# Tuning a nanobody against the succinyl-CoA synthetase beta chain

The target is a sequence from the beta chain of succinyl-CoA synthetase, an enzyme of the citric acid cycle.

Target sequence: MAAAATKERVTEAFKIILSDDKVKAVLVNIFGGIVRCDLIADGIIGAVAEVGVNVPVVVRLEGNNAELGAKKLADSGLNIIAAKGLTDAAQQVVAAVEGK

Starting nanobody (VHH): QVQLVESGGGLVQAGGSLRLSCAASGFTFSTATGRWYRQAPGKEREWVAAILSSGSPTYYADSVKGRFTISRDNAKNTVYLQMNSLKPEDTAVYYCNVQERGLYRPADNYWGQGTQVTVSA

Predicted starting complex, target first:
């Protein structure tokens, strides 16, 4: 399923990225294509839940059900910031790194 | 002061069951994510299970799916791991991890001291 595949890929990416202790935030920018963004969000939530990412994770989703996906991310209770678009995502990453 | 205290480990025969508990204090537990990890001798620590602050969803490593159940009781500030159908491969020190919601700042992770689980053939 798309959520399971997303979870697997994002989990492996987090492990690689966060092996560098200088990383202060992570940006996840995903286009859904034919896959619904709410299913992609389920995968991202699972990955963050598994890895225990201790830095802010900014997520931008584009595609079908992007608004529902963003809501799932925001409501997850995890350290995930749902961005509206690429400019917003960039601004949120800067804010997260600066502690704003 | 933050404390996580694991309990419930021990020696059990293959096929048996154990229930681990992780009692938390000194921080806001109800908004935190709960996790269990384990480390067998000579191996890297590996993730076992996770539970979101509301009690769902739950997530499991493939090696324990269908046999282990993570749960939480927010009134008791406790995370549990019910381990059924235990195998010798499950022998490890089991660690509780609890992570606060940080959002715009680093999320604090807290770790327990570990509890030994030994599964004999």
């Amino acid at each position: 399923m798309a959520a399971a595949a997303t979870k697997e890929r994002v989990t492996e990416a987090f492990k690689i990225i966060l092996s560098d202790d200088k990383v202060k935030a992570v940006l996840v920018n995903i286009f859904g294509g034919i896959v619904r963004c709410d299913l992609i969000a389920d995968g991202i939530i699972g990955a963050v839940a598994e890895v225990g990412v201790n830095v802010p994770v900014v997520v931008r989703l584009e595609g079908n059900n992007a608004e529902l996906g963003a809501k799932k991310l925001a409501d997850s209770g995890l350290n995930i910031i749902a961005a509206k678009g690429l400019t917003d995502a960039a601004q949120q990453v800067v804010a997260a790194v600066e502690g704003k | 002061q933050v404390q996580l205290v694991e309990s419930g480990g021990g020696l059990v025969q293959a096929g048996g069951s154990l229930r681990l508990s992780c009692a938390a204090s000194g921080f806001t537990f109800s908004t935190a994510t709960g996790r269990w990890y384990r480390q067998a001798p000579g191996k890297e620590r590996e993730w076992v299970a996770a539970i979101l602050s509301s009690g769902s969803p739950t997530y499991y490593a493939d090696s324990v799916k269908g046999r282990f159940t993570i749960s939480r009781d927010n009134a008791k500030n406790t995370v549990y791991l019910q381990m059924n159908s235990l195998k010798p491969e499950d022998t490890a020190v089991y660690y509780c991890n609890v992570q606060e919601r940080g959002l715009y700042r680093p999320a604090d992770n807290y770790w327990g001291q570990g509890t030994q689980v030994t599964v004999s053939a």

Numbering runs sequentially along each chain and follows no antibody scheme. All structures here are computed, and every verdict on binding is a prediction from a modeled interface score, with nothing measured.

The site combines helices and loops. At the start, the nanobody's framework, CDR1 and CDR2 meet the target around Ala49, Glu50 and Leu78, with binder Arg35 hydrogen bonding to the backbone of target Val48 and Ala49. CDR3 runs from target Gly52 and Asn54 past Asn79 and Ile81 to Gln92.

Each variant is built on and compared with the incumbent, the best design so far. Mutations are always in the binder.

## Leu52Trp/Ala107Asp

What happens with a larger ring in CDR2 and an acid in CDR3?

Prediction: The variant is a much poorer predicted binder. Leu52 rests against target Leu78, while Ala107 lies against target Asn54 and Asn79, sharing a backbone hydrogen bond with Asn54. The variant cannot be placed reliably, so its contacts are unknown. Either tryptophan's bulk or aspartate's charge could be at fault.

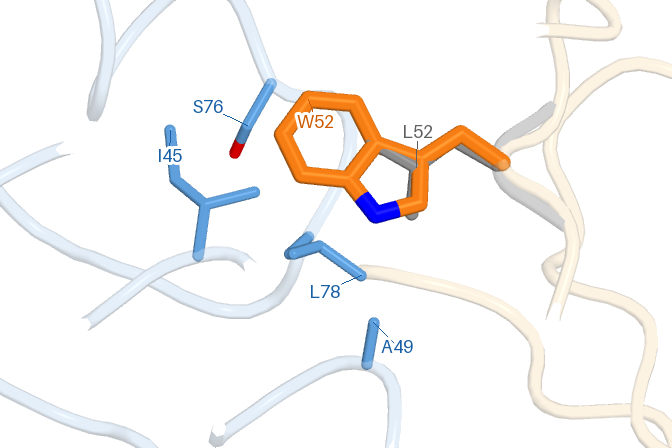
Leu52Trp, overlaid on the earlier pose near target Ile45, Ala49, Ser76 and Leu78, with the old side chain gray, the new one orange and target residues blue. Dashes in these pictures mark polar contacts in a single prediction; only those that persist from model to model count as bonds in the text.

## Arg35Thr/Tyr104Thr/Arg105Met

How does the design fare with two arginines and a tyrosine replaced?

Prediction: The mutations are predicted to destabilize the complex severely. In the incumbent, Arg35 bonds to the target backbone, Tyr104 touches target Ile81, Gln92 and Lys100, and Arg105's backbone bonds to target Asn79. No dependable pose emerges. Threonine probably lacks the reach needed at 35 or 104, though the effects cannot be separated.

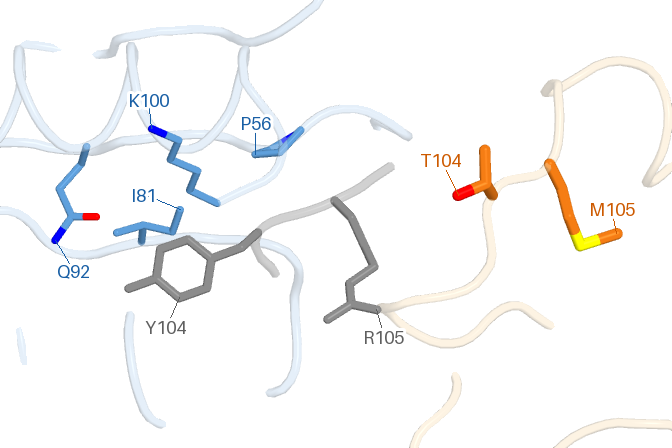
Tyr104Thr and Arg105Met, overlaid on the earlier pose near target Pro56, Ile81, Gln92 and Lys100.

## Gly102Arg/Leu103Asn/Pro106Ala

What does reworking the middle of CDR3 do?

Prediction: The variant is about level by the score, and the incumbent stays. Asn103 gives up leucine's contact with target Ile81 and its backbone bond to target Asn79. Arg102 finds no lasting partner, and Ala106 only grazes Asn79. Binder Arg101 and Ala107 lose hydrogen bonds, but Arg105 gains one to target Gln92 and Arg35 and Arg101 add contacts, which may offset the losses.

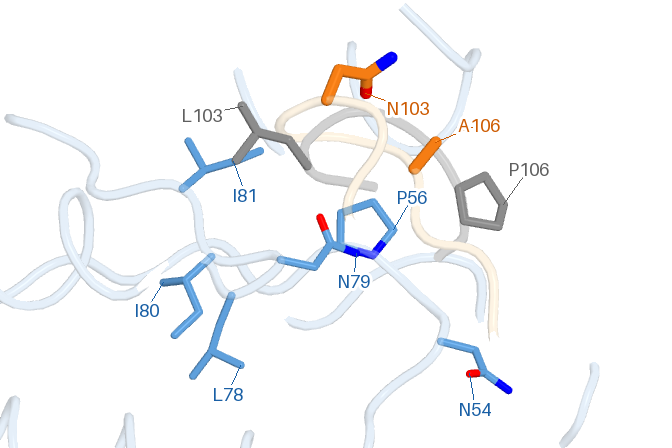
Leu103Asn and Pro106Ala beside target Asn54, Pro56, Asn79 and Ile81.

## Arg35Gly/Gly102Ser

What follows when CDR1 loses a side chain and CDR3 gains one?

Prediction: This is a far poorer predicted binder, with no trustworthy pose. Gly102 only brushes target Asn79, whereas Arg35 bonds to the backbone of target Val48 and Ala49. Arginine suits the exposed carbonyls near a helix end, and glycine has no side chain to offer them. Arg35 is therefore the likelier loss, although it is not tested alone.

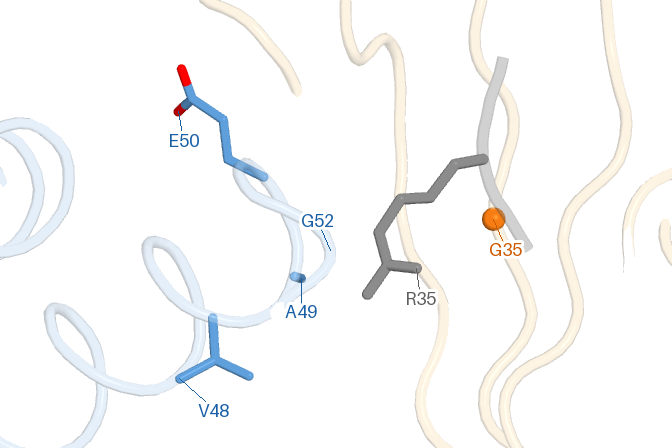
Arg35Gly beside target Val48, Ala49, Glu50 and Gly52.

## Gly102Ala

Does one methyl group in CDR3 matter?

Prediction: The variant is superior by the score and becomes the incumbent. Where glycine hardly met target Asn79, Ala102 makes a backbone hydrogen bond to it. Binder Glu100 gains one too, while Leu103 trades its own for packing against target Asn79 and Ile80. Binder Arg101 loses its bond to target Ala74. Alanine restricts the backbone more than glycine does, which may settle the loop along Asn79.

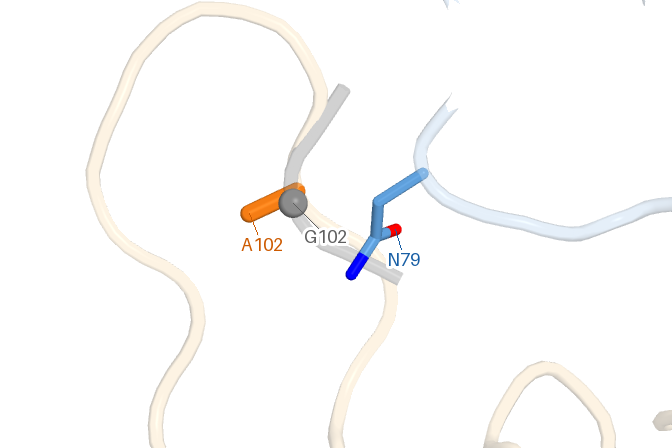
Gly102Ala beside target Asn79.

## Leu103Met/Tyr104Phe/Arg105Thr

How do three neighboring CDR3 substitutions compare?

Prediction: The variant is inferior by the score. Met103 keeps target Asn79 and Ile81 but loses Ile80. Phe104 retains target Ile81 and exchanges Ala95 for Ala96, but lacks the hydroxyl with which Tyr104 now bonds to target Gln92. Thr105 loses arginine's faint touch on target Pro56. The missing bond and reduced packing are both plausible costs.

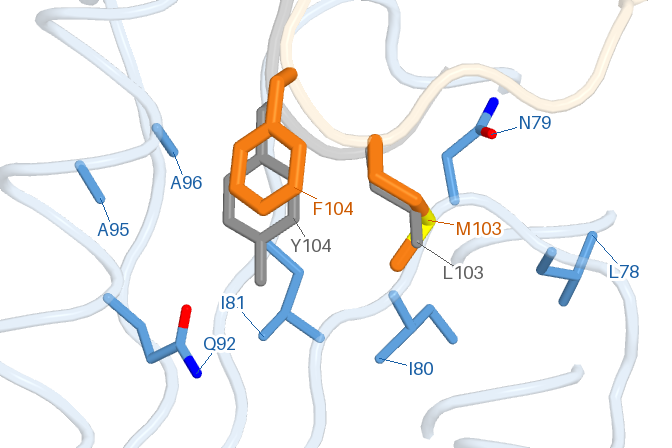
Tyr104Phe and Leu103Met among target Asn79, Ile80, Ile81, Gln92, Ala95 and Ala96.

## Leu52Glu/Leu103Ile/Tyr104Phe

What about an acid in CDR2 alongside two conservative CDR3 swaps?

Prediction: The set is predicted to destabilize the complex greatly, and its placement is too uncertain to read. Leu52 sits against target Ser76 and Leu78, a spot that may be too nonpolar for glutamate. Ile103 also reshapes the side chain covering target Asn79 to Ile81, and Phe104 again removes the hydroxyl. Any of these could contribute.

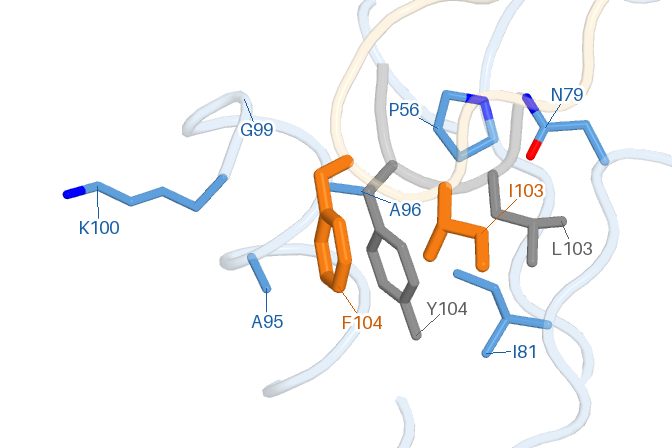
Tyr104Phe and Leu103Ile near target Asn79, Ile81, Ala95 and Ala96.

## Arg101Asp

What does reversing a charge in CDR3 do?

Prediction: The variant is a much poorer predicted binder and has no reliable pose. Arg101 lies against target Gly77, in a turn offering backbone carbonyls. Aspartate is short, negative and unable to donate hydrogen bonds to them, so the position appears to need arginine's reach or its polar tip.

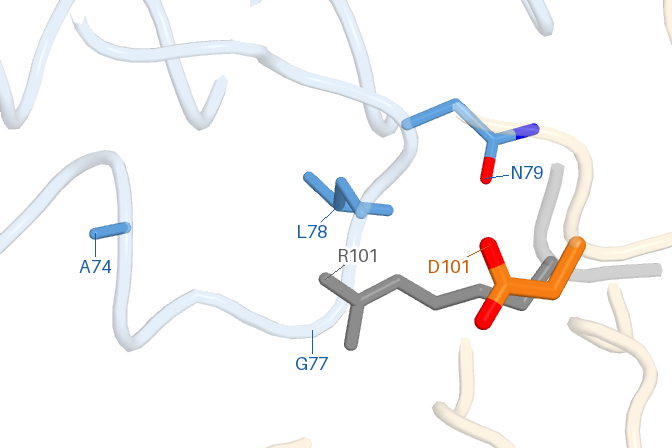
Arg101Asp near target Ala74, Gly77, Leu78 and Asn79.

## Thr28Asp

What does an acid in CDR1 do?

Prediction: The complex is predicted to be about as stable as before, and the mutation is not kept. Neither threonine nor aspartate makes sustained contact with the target, which probably explains the indifference.

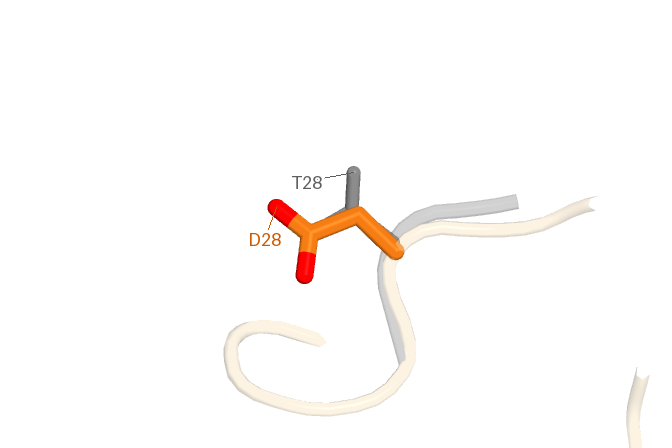
Thr28Asp, with no target residue close enough to draw.

## Gly34Leu/Ser54Val/Asn109Thr

What comes of one mutation in each CDR?

Prediction: The variant is a better predicted binder, and all three mutations carry forward. Val54 reaches target Ser76 and Gly77, which serine did not engage. Thr109 settles against target Asn54, which asparagine only skimmed, while Leu34 stays off the target. Binder Gln99 swaps a bond to target Gly52 for one to Asn54, and Arg101 gains a bond to target Leu78's backbone. The branched side chains may fill out the interface edges, but no mutation can be credited individually.

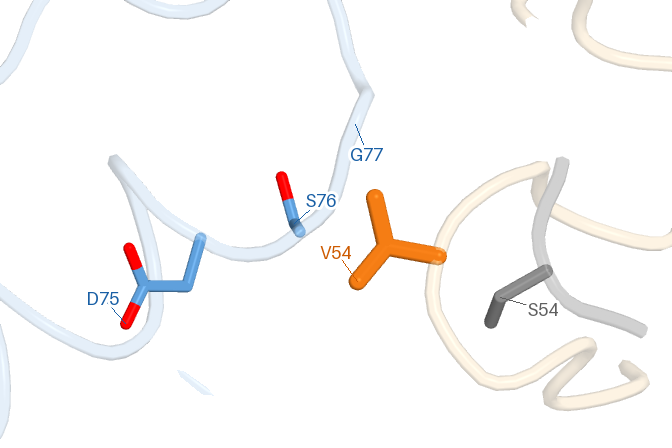
Ser54Val beside target Asp75, Ser76 and Gly77.

## Ser53Ile/Arg101Met

How do two hydrophobic side chains fare near target Gly77?

Prediction: The pair is far inferior by the score. Ile53 makes fuller contact with Gly77 than serine did, but Met101 scarcely reaches it and loses arginine's bond to target Leu78. Binder Val54 loses its contacts, and Gln99 its bond to target Asn54. Methionine has length without a hydrogen bond donor, suggesting that arginine's tip matters, though Ile53 may also displace its neighbor.

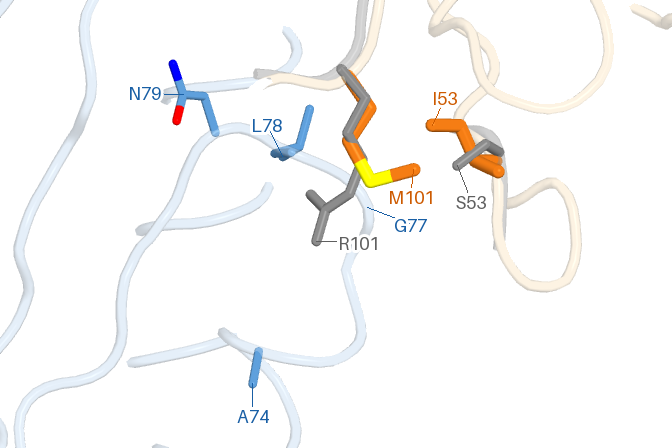
Arg101Met and Ser53Ile near target Ala74, Gly77, Leu78 and Asn79.

## Pro57Lys/Asp108Asn

What is the effect of adding a lysine in CDR2 and neutralizing an acid in CDR3?

Prediction: The pair is predicted to stabilize the complex and joins the incumbent. Neither position has a persistent target contact before or after, so the contacts do not explain the gain. A more positive net charge or altered loop flexibility is possible but untested.

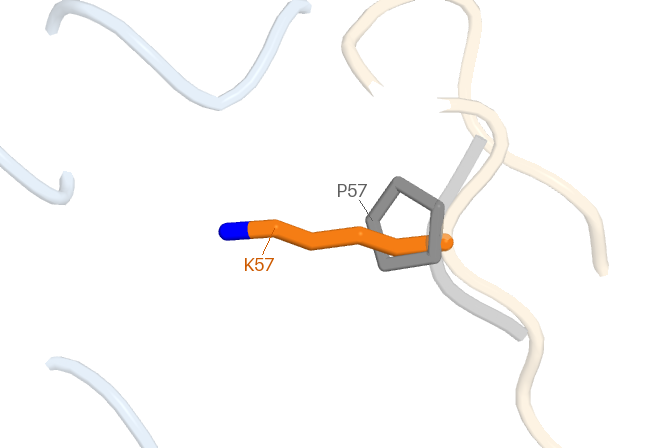
Pro57Lys, with no target residue near enough to show.

## Ala102Tyr

What happens when position 102 carries an aromatic ring?

Prediction: The variant is a far poorer predicted binder. Tyr102 keeps the backbone bond to target Asn79 but adds no contact of its own. Binder Thr109 leaves target Asn54, while Gln99 gains contact with target Gly52. These modest changes hardly account for so large a drop, though the ring may disturb the loop.

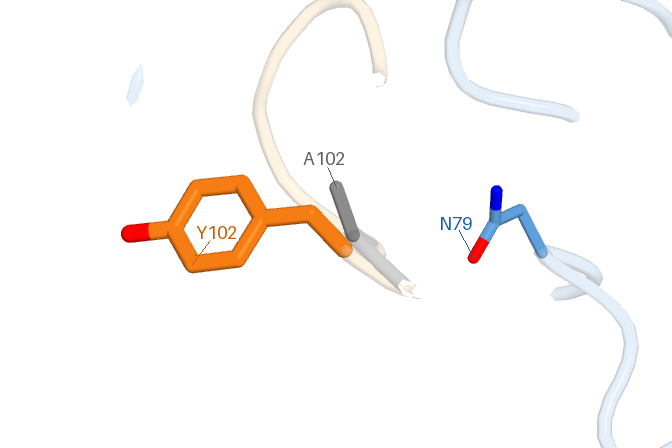
Ala102Tyr beside target Asn79.

## Glu100Gly/Pro106Phe

What if CDR3 gains a glycine and trades its proline for phenylalanine?

Prediction: The mutations are predicted to destabilize the complex sharply. Proline only skimmed the target, whereas Phe106 contacts target Pro56, Val58, Asn79, Ile80, Ile81 and Ala96. However, Gly100 loses the backbone bond to Asn79 and the whole pose shifts. Binder Arg35 loses its backbone partners, and Leu52 leaves target Leu78. The new hydrophobic patch seems not to repay the lost anchors.

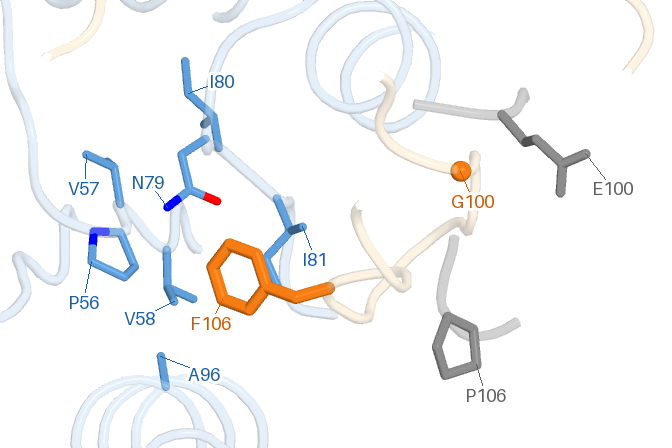
Pro106Phe and Glu100Gly, with the old binder overlaid on the new pose, near target Pro56, Val58, Asn79, Ile81 and Ala96.

## Arg101Tyr/Leu103Ile

How do an aromatic at 101 and a leucine isomer at 103 compare?

Prediction: The variant is greatly inferior by the score, and its binding mode is unresolved. Arg101 now bonds to the backbone of target Gly77 and Leu78, an arrangement that tyrosine's rigid ring is unlikely to reproduce. This fits the other replacements at 101, although Ile103 may also sit poorly against target Asn79 to Ile81.

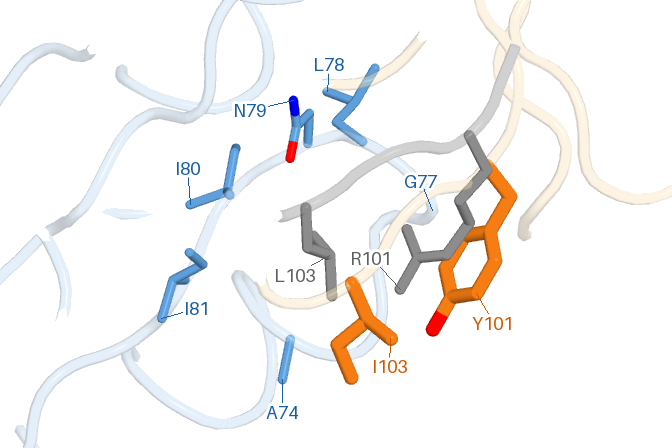
Leu103Ile and Arg101Tyr near target Gly77, Leu78, Asn79, Ile80 and Ile81.

## Leu103Asn

What does asparagine at 103 do by itself?

Prediction: It makes a much poorer predicted binder. Leucine covers target Asn79, Ile80 and Ile81, while the polar asparagine only brushes Asn79 and Ile81. Binder Glu100 and Gln99 lose hydrogen bonds, although Arg105 gains one. This mutation appeared earlier in a neutral variant, so context matters: its companions may have compensated, or Leu103 may count for more since Gly102Ala extended its packing.

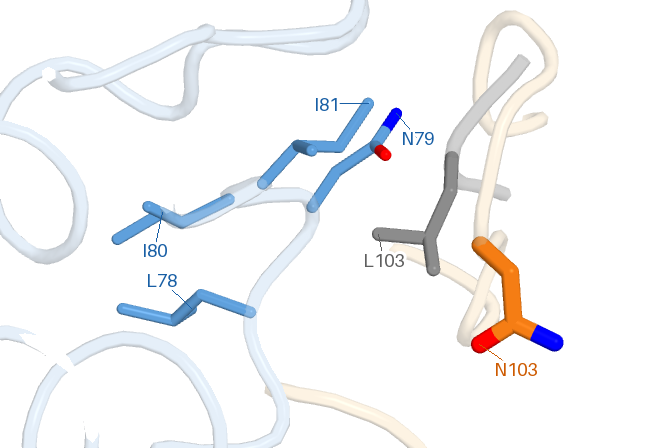
Leu103Asn beside target Leu78, Asn79, Ile80 and Ile81.

## Arg105Leu

What does leucine do in place of arginine at 105?

Prediction: It is predicted to destabilize the complex substantially. Arg105 only grazes target Pro56, and leucine instead contacts target Gly99. Meanwhile, binder Gln99 and Thr109 both lose their hold on target Asn54. Arginine may support the loop's arrangement in ways its direct contacts do not reveal.

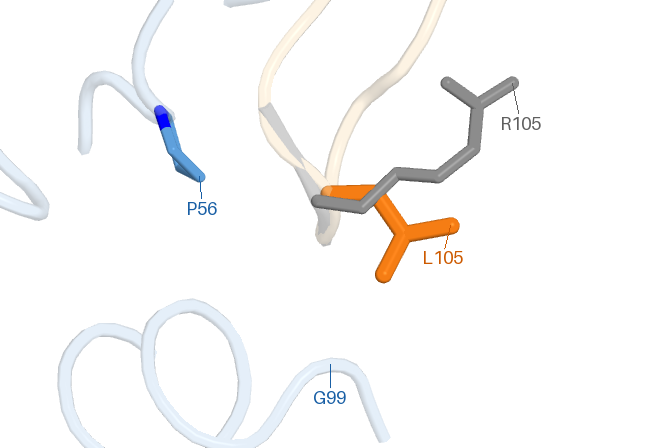
Arg105Leu near target Pro56 and Gly99.

## The final design

The best design carries Gly34Leu/Ser54Val/Pro57Lys/Gly102Ala/Asp108Asn/Asn109Thr. It is a far better predicted binder than the starting nanobody, and its interface is modeled with confidence.

Final sequence: QVQLVESGGGLVQAGGSLRLSCAASGFTFSTATLRWYRQAPGKEREWVAAILSVGSKTYYADSVKGRFTISRDNAKNTVYLQMNSLKPEDTAVYYCNVQERALYRPANTYWGQGTQVTVSA

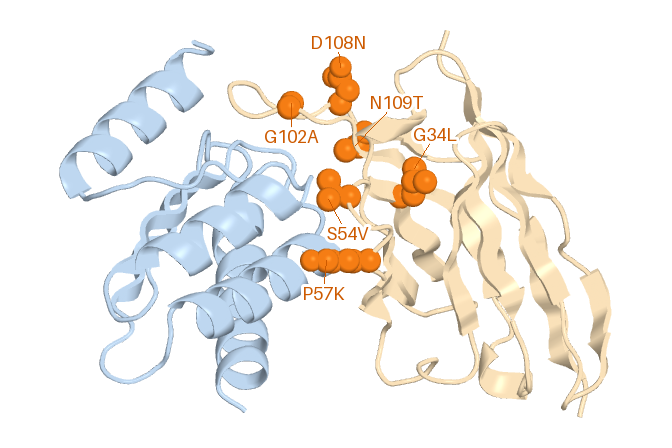
The final complex, with the target pale blue, the binder pale orange and side chains that differ from the start as orange spheres.

## What this target wants

The predictions favor long hydrogen bond donors facing the target's exposed backbone: binder Arg35 at target Val48 and Ala49, and binder Arg101 at target Gly77 and Leu78. Every variant replacing either fares far worse, though only Arg101 is changed alone.

They also favor a CDR3 backbone lying along target Asn79, bonded through Glu100 and a small Ala102. Binder Leu103 supplies hydrophobic cover for target Ile80 and Ile81, and Tyr104 adds a ring whose hydroxyl reaches target Gln92. Binder Gln99, Ala107 and Thr109 hold target Asn54. In CDR2, moderately sized nonpolar side chains appear to fit, with Leu52 at target Leu78 and Val54 at target Ser76 and Gly77.

The predictions argue against an acid at 101, tyrosine at 102, leucine at 105 and, in the improved loop, asparagine at 103. They also disfavor new hydrophobic contacts that come at the expense of the existing hydrogen bonds.